Q: The target is the ubiquitin-like domain of mouse Transmembrane and ubiquitin-like domain-containing protein 2.

Target sequence: INVRLKFLNDTEELAVARPEDTVGTLKSKYFPGQESQMKLIYQGRLLQDPARTLSSLNITNNCVIHCHRSPPGA

Starting antibody Fv, with heavy (HC) and light (LC) chains each numbered sequentially: VH: EVQLVQSGAEVKKPGSSVKVSCKASGGTSDRYSISWVRQAPGQGLEWMGVIDMKKGTANYAQKFQGRVTITADESTSTAYMELSSLRSEDTAVYYCARSYEDNTMLLSWGQGTLVTVSS VL: NFMLTQPHSVSESPGKTVTISCTRSSGSIGDYVVQWYQQRPGSAPTTVIYENLLRPSGVPDRFSGSIDSSSNSASLTISGLKTEDEADYYCQSSEDGVSNLVFGGGTKLTVL

Structure prediction before any mutation:
Amino acid sequence: INVRLKFLNDTEELAVARPEDTVGTLKSKYFPGQESQMKLIYQGRLLQDPARTLSSLNITNNCVIHCHRSPPGA
Amino acid sequence: EVQLVQSGAEVKKPGSSVKVSCKASGGTSDRYSISWVRQAPGQGLEWMGVIDMKKGTANYAQKFQGRVTITADESTSTAYMELSSLRSEDTAVYYCARSYEDNTMLLSWGQGTLVTVSS
Amino acid sequence: NFMLTQPHSVSESPGKTVTISCTRSSGSIGDYVVQWYQQRPGSAPTTVIYENLLRPSGVPDRFSGSIDSSSNSASLTISGLKTEDEADYYCQSSEDGVSNLVFGGGTKLTVL
């Protein structure tokens, strides 16, 4: 599936993922070295559990995931 | 910078309908949603519903289901909110607000449109 | 279905710090992002905090947001209070994606 990674500067990056991929797998692929700092938000929900699969979160083709870097200590 | 400009104030009779427009300009994305939020005099903010501007798909708060219709004209970047069967308690300022298409955050607000339902 | 509860009013002197709370009735506050809006008298709301703690461009850094999981609440903190900060403040959150936005009841901040 295609997932649209949307950033605070209103830009997007296309992520190609499988429904069985986890939040952790997605972060490792697209934000290597930054996984703990990058917060992912889907439909107002903060995706905090890296073991959750995209399918278990009802993330489907062409969904938007909002991405922002957490400030230090947040 | 995104700007939202709404249509002018309206005075309506009970039982009639009102249609408020909200024109969006600026910004870098054609993928966004417009929410409608109202505020009765001296009261708080109340969310009415949202439309995905690209898809034209609307969702409504349960309280307004059946009385509110939200539409979009993508070619003019304009959203519309129509409220029917007006009552005096519908007297309020009606705001539009822009969010990402998934409606998670209201980032820009229109100037508001006063709708007065006179008895 | 949930509610966000705010104090009805708070007041504080110029130069001091105020904190406005926003308590979530069901579900975990930390599982959903929180926005804060400022509404000056006679004006449209403006966004002062989004995604719990981020400030839009033009919002002074004396505005900050935080989350407290133990009290299931979010807070807006305004330091160095100015008379121009006198306004109504609303928190907002969600639970079911794009179709259900909930506002707190609002807090009137008076700067004396």

A: Every structure and outcome here comes from a computational prediction, not from an assay.

Q: Would you keep the HC Thr28→Tyr/HC Asp102→His/LC Gly97→Gln candidate or drop it?

A: Drop it; predicted binding suffers badly. In the starting design, HC Thr28 hydrogen-bonds to target Asp10, while HC Asp102 rests against target Gln43 and LC Gly97 grazes it. The candidate cannot be placed reliably on the target, so no single swap can be blamed.

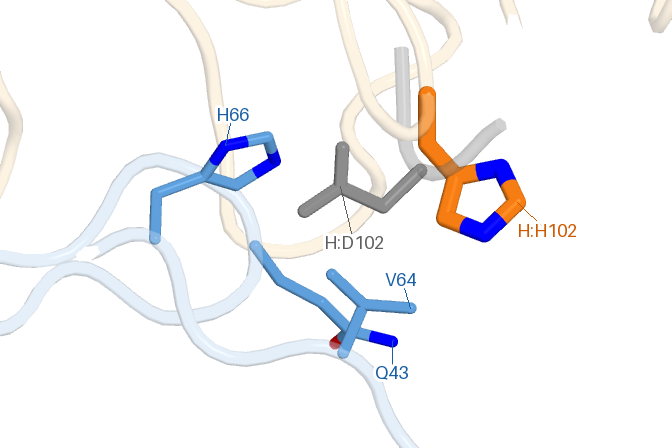
HC Asp102→His, with the old side chain gray, the new one orange, and target Gln43, Val64 and His66 blue. Only one of the repeated predictions is pictured each time, with dashes for its possible hydrogen bonds; some don't hold up in repeat predictions, and the text doesn't count them.

Q: Up, down or flat: how does HC Tyr100→Gln affect predicted binding?

A: Up, by a lot, making this the best design so far. Tyrosine lies against target Lys6 and His66. Glutamine keeps those contacts and adds hydrogen bonds to target Asp10, His66 and the backbone of Phe7 and Leu8. Its amide, both donor and acceptor, probably suits this polar site better than a ring does. HC Arg98 also gains a salt bridge to target Asp10.

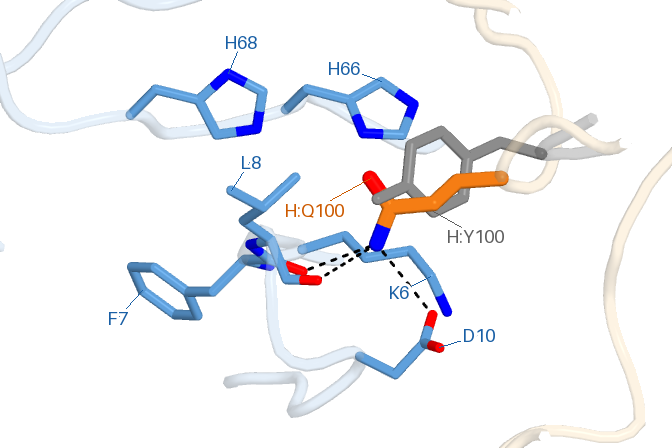
HC Tyr100→Gln with target Lys6, Phe7, Leu8, Asp10 and His66.

Q: How does HC Glu101→Tyr/LC Asp31→Trp compare with the best design so far in predicted affinity?

A: It falls far short. HC Glu101 forms a salt bridge with target Arg4, and LC Asp31 bonds backbone to backbone with target Leu46. With both acids replaced by aromatics, no dependable binding arrangement emerges. Lost charge or added bulk could be responsible.

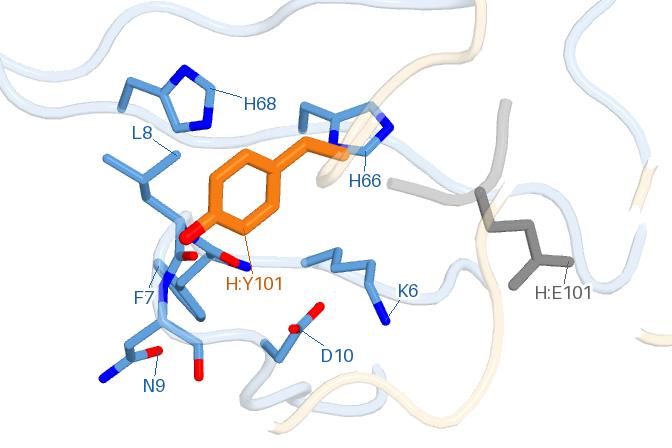
HC Glu101→Tyr, overlaid on the earlier design's pose, with target Lys6, Asp10 and His66.

Q: Is HC Arg31→Asp/HC Asp102→Gly expected to gain affinity?

A: No, it reduces predicted affinity. HC position 31 trades a like-charge encounter with target Arg4 for a salt bridge, but its new acid sits near target Glu12. HC Gly102 loses the aspartate's backbone hydrogen bond to target His66. The new repulsion or a floppier loop may outweigh the bridge.

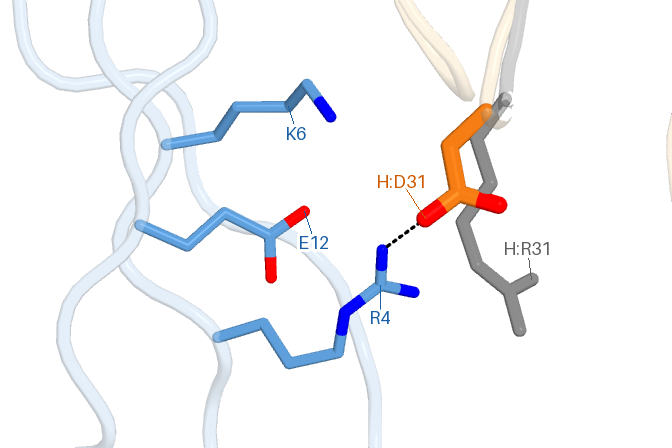
HC Arg31→Asp with target Arg4, Lys6 and Glu12.

Q: Would you keep or drop LC Asp31→Glu/LC Leu53→Asp?

A: Keep it; modelled binding improves, and it becomes the best design so far. LC Glu31 retains the backbone bond to target Leu46 and adds a salt bridge to target Arg45, plausibly through its longer reach. LC Leu53 only skims target Ser70 and Ala74, whereas aspartate pairs with target Lys39. Both swaps complement positive charges, and either could drive the gain.

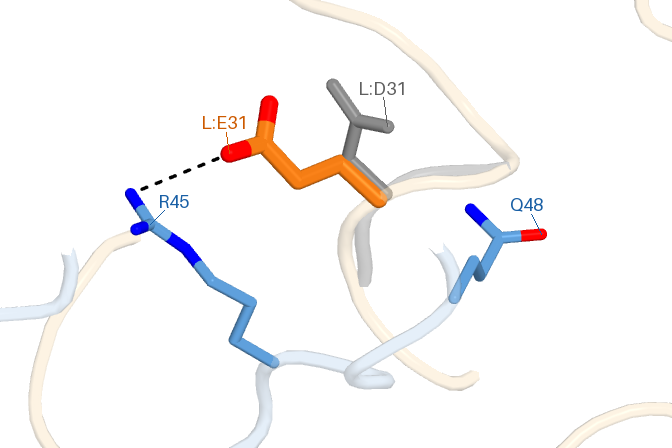
LC Asp31→Glu with target Arg45 and Gln48.

Q: Does HC Gln100→Ser/LC Gly30→Thr send predicted binding up, down or nowhere?

A: Down, sharply. HC Ser100 holds no lasting contact, giving up glutamine's hydrogen bonds to target Phe7, Leu8 and Asp10. Neighboring HC Glu101 and Asp102 lose their backbone bonds to target His66. LC Thr30 gains one to target Gln48, which glycine only brushes. Serine is probably too short, though the two swaps are not separated.

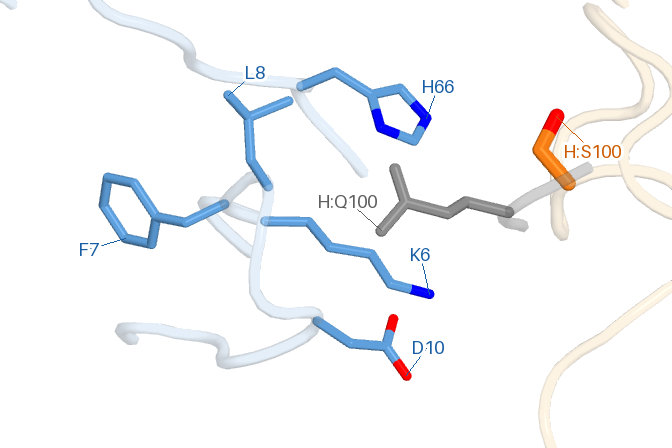
HC Gln100→Ser with target Lys6, Phe7, Leu8, Asp10 and His66.

Q: How does the expected affinity of HC Glu101→Tyr/HC Asp102→Ser compare with that of the best design so far?

A: It is much lower. Both positions keep their backbone bonds to target His66, and tyrosine still touches target Val64. The salt bridge to target Arg4 disappears, which is the likeliest cause, even though a like-charge contact with target Glu12 goes too.

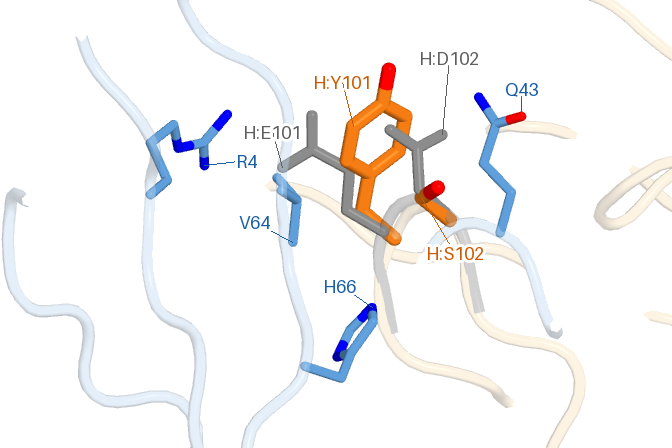
HC Glu101→Tyr/HC Asp102→Ser with target Arg4, Gln43, Val64 and His66.

Q: Is LC Leu54→Gly a predicted gain-of-affinity swap?

A: No, computed affinity is about unchanged, so leucine stays. It leans on target Ser70, while glycine only grazes target Lys39 and Pro71. That side chain apparently contributes little overall.

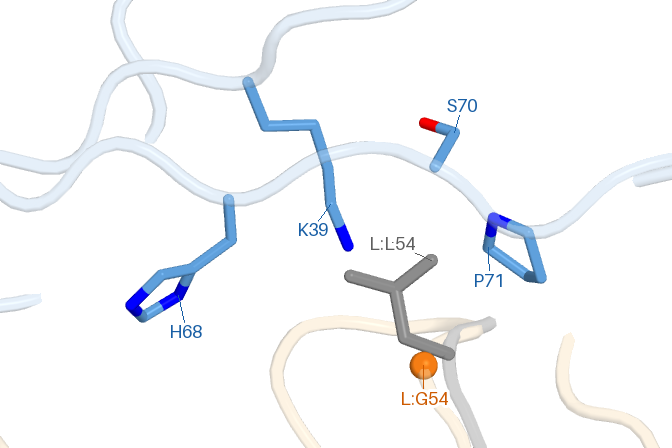
LC Leu54→Gly with target Lys39, His68, Ser70 and Pro71.

Q: Keep or drop HC Glu101→Trp?

A: Drop it; predicted binding suffers greatly. Tryptophan lies against target Arg4 and Val64, but loses the salt bridge to Arg4 and the backbone bond to target His66. HC Gln100 also loses its packing against target Lys6 and its bond to Leu8. This lone swap suggests that aromatic surface cannot replace glutamate's charge and fit.

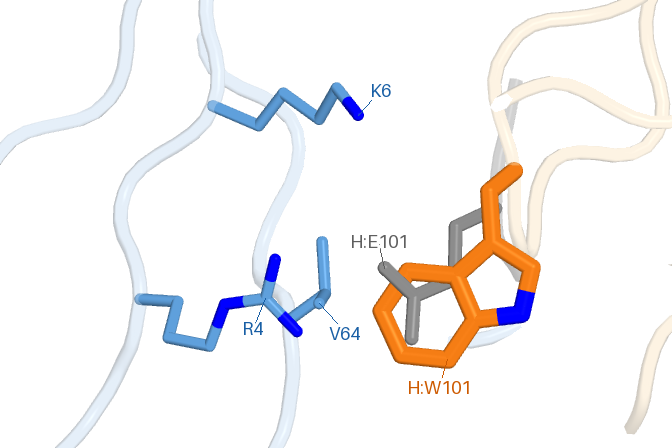
HC Glu101→Trp with target Arg4, Lys6 and Val64.

Q: Up, down or flat for modelled binding with HC Glu101→Asn/LC Gly30→Val?

A: Far down. HC Asn101 keeps the backbone bond to target His66 but loses the Arg4 bridge and Val64 contact. LC Val30 adds a backbone bond to target Gln48 that glycine lacks. Asparagine is small, so missing charge fits the HC 101 results better than bulk alone, although valine may contribute.

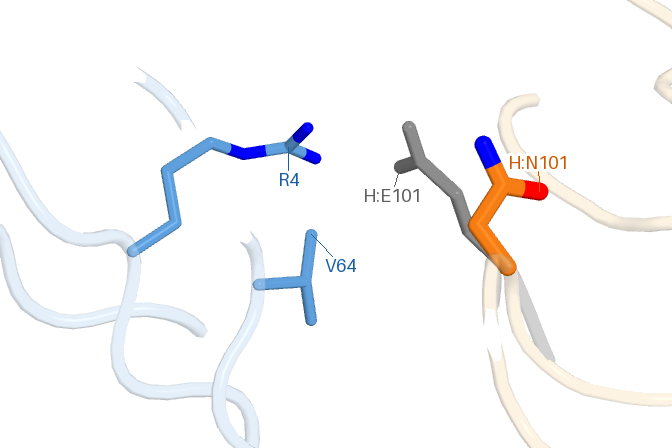
HC Glu101→Asn with target Arg4 and Val64.

Q: How does LC Tyr50→Phe compare with the best design so far?

A: It matches it closely in predicted affinity and is not carried forward. Either ring at this framework position rests against target His68, so the hydroxyl seems dispensable.

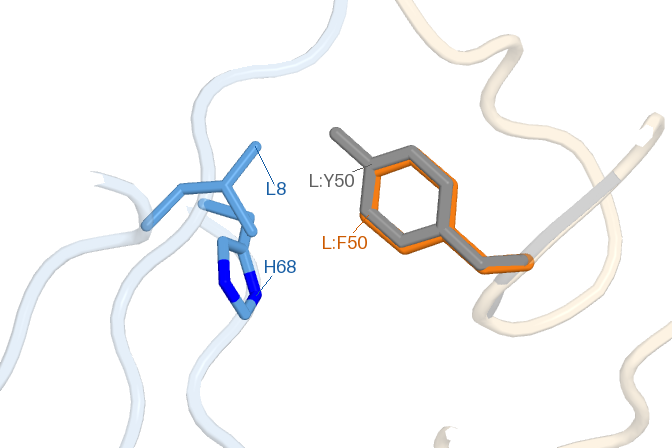
LC Tyr50→Phe with target Leu8 and His68.

Q: Does HC Thr28→Arg/LC Tyr50→His/LC Glu51→Lys raise expected affinity?

A: No, the prediction is weaker binding. HC Arg28 settles against target Asn9, which threonine only brushes, but LC His50 loses tyrosine's contact with target His68. LC Lys51 still touches target Ile41 and His68, without glutamate's hydrogen bonds to His68 and Lys39. A positive charge near target Lys39 may be unfavorable, but that swap is not isolated.

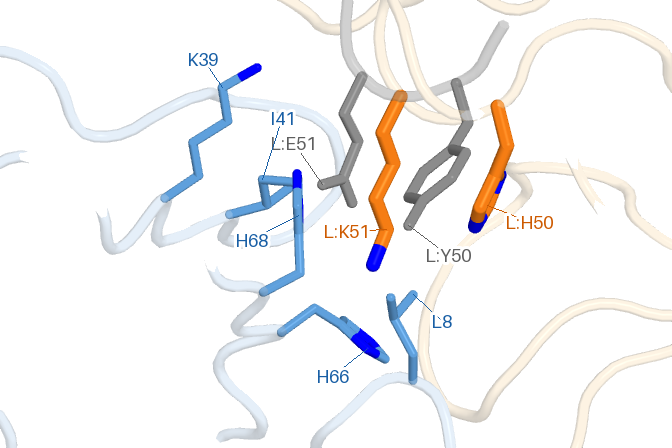
LC Glu51→Lys/LC Tyr50→His with target Leu8, Lys39, Ile41 and His68.

Q: Would you keep HC Arg98→Glu/HC Leu107→Ser/LC Asn52→Ser?

A: Drop it; computed binding is far worse. HC Arg98 forms a salt bridge with target Asp10, while HC Leu107 skims target Leu8 and LC Asn52 skims target Lys39 and Leu46. None of the replacements maintains a contact. Reversing the charge opposite Asp10 is the most plausible cause, though the serines may matter too.

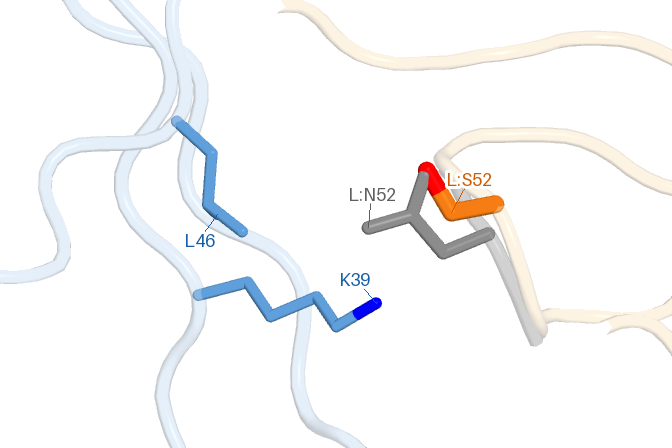
LC Asn52→Ser with target Lys39 and Leu46.

Q: Is predicted binding up, down or flat with HC Asn103→Ser/HC Met105→Leu/LC Leu54→Gly?

A: Up, and this becomes the best design so far. HC position 103 still rests against target His66, and HC 105 still grazes target Leu8. LC Gly54 exchanges leucine's contact with target Ser70 for a backbone bond to target His68, which LC Asp53 now also hydrogen-bonds. Glycine alone makes little difference, so the gain presumably needs at least one HC swap, perhaps through a small shift in fit.

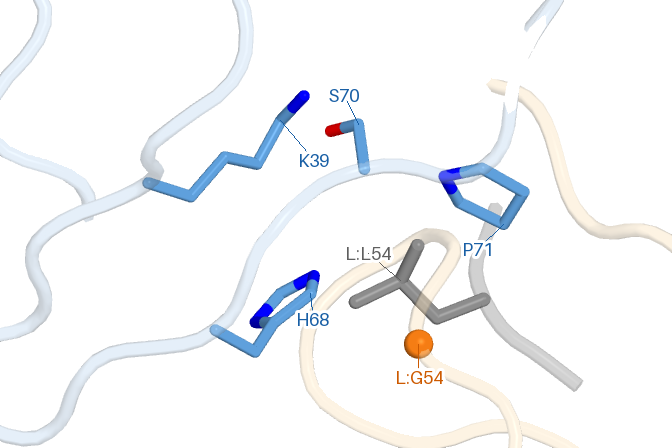
LC Leu54→Gly with target Lys39, His68, Ser70 and Pro71.

Q: Where does HC Leu107→Lys stand against the best design so far in modelled affinity?

A: About level, so leucine stays. Lysine preserves the contact with target Leu8, bonds to its backbone and forms a salt bridge with target Asp10. However, HC Thr28 loses its hydrogen bond to Asp10. That loss and the cost of stripping water from lysine may cancel the gains.

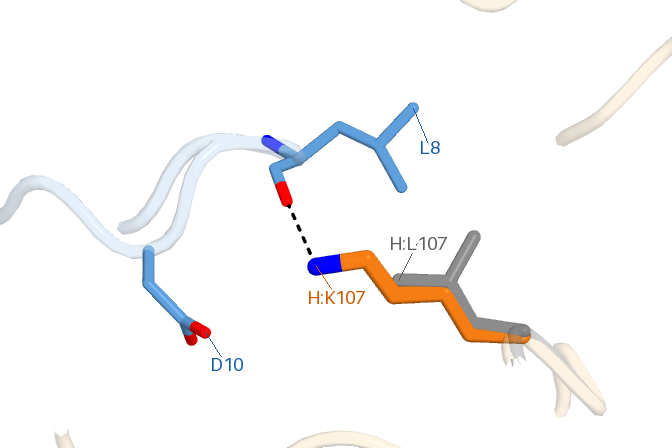
HC Leu107→Lys with target Leu8 and Asp10.

Q: Is HC Glu101→Trp/LC Glu51→Ile/LC Arg55→Phe a predicted gain in affinity?

A: No, it greatly reduces predicted affinity. HC Trp101 spreads over target Lys6, Phe7, Leu8, Val64 and His66, but the Arg4 bridge is gone, and HC Gln100 loses its bond to Phe7. LC Ile51 touches target Ile41 and His68 without glutamate's hydrogen bond. LC Phe55 loses arginine's faint contact with target Pro71. Tryptophan is damaging by itself and could explain much of this.

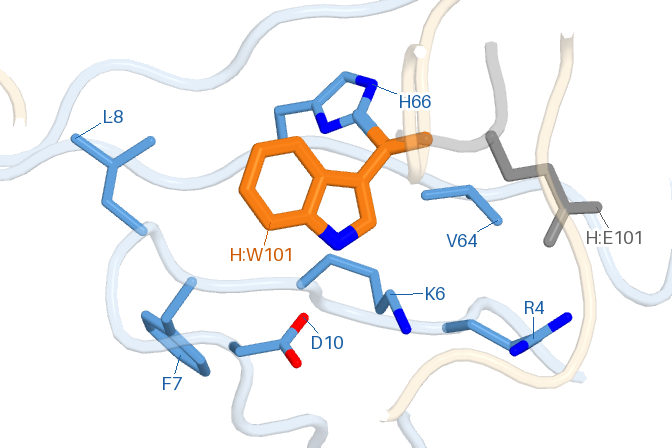
HC Glu101→Trp with target Arg4, Lys6, Phe7, Leu8, Val64 and His66.

Q: Which design is best overall?

A: The one carrying HC Tyr100→Gln/Asn103→Ser/Met105→Leu and LC Asp31→Glu/Leu53→Asp/Leu54→Gly. Its predicted binding is far better than the starting design's, with a confidently modelled interface.

Final sequence: VH: EVQLVQSGAEVKKPGSSVKVSCKASGGTSDRYSISWVRQAPGQGLEWMGVIDMKKGTANYAQKFQGRVTITADESTSTAYMELSSLRSEDTAVYYCARSQEDSTLLLSWGQGTLVTVSS VL: NFMLTQPHSVSESPGKTVTISCTRSSGSIGEYVVQWYQQRPGSAPTTVIYENDGRPSGVPDRFSGSIDSSSNSASLTISGLKTEDEADYYCQSSEDGVSNLVFGGGTKLTVL

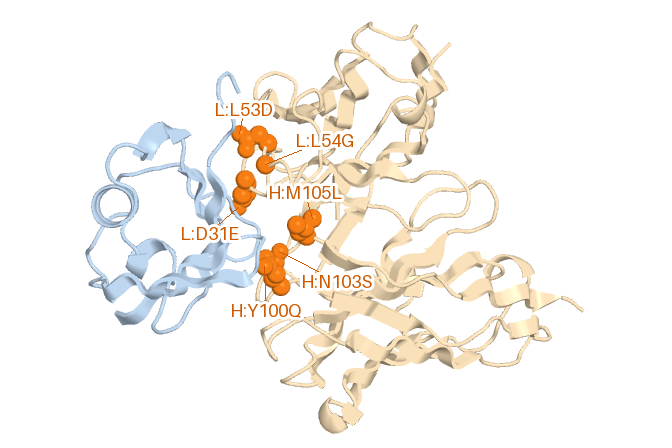
The final complex, with the target pale blue, the binder pale orange, and side chains that differ from the start as orange spheres.

Q: What does this target want from a binder?

A: The predictions most clearly favor glutamine at HC 100, reaching target Asp10 and the backbone of Phe7 and Leu8, and glutamate at HC 101, pairing with target Arg4. Grouped swaps give less direct support to acids at LC 31 and 53, facing target Arg45 and Lys39, to HC Arg98 near target Asp10, and to LC Glu51 bonding to target His68. LC 50 accepts tyrosine or phenylalanine, and LC Gly54 is favored in company with HC Ser103 and Leu105.

They argue against aromatic or neutral residues at HC 101, and probably against shortening HC 100 or reversing the charge at HC 98 or LC 51. Added packing or a new salt bridge does not reliably improve predicted binding when existing polar contacts are lost along the way.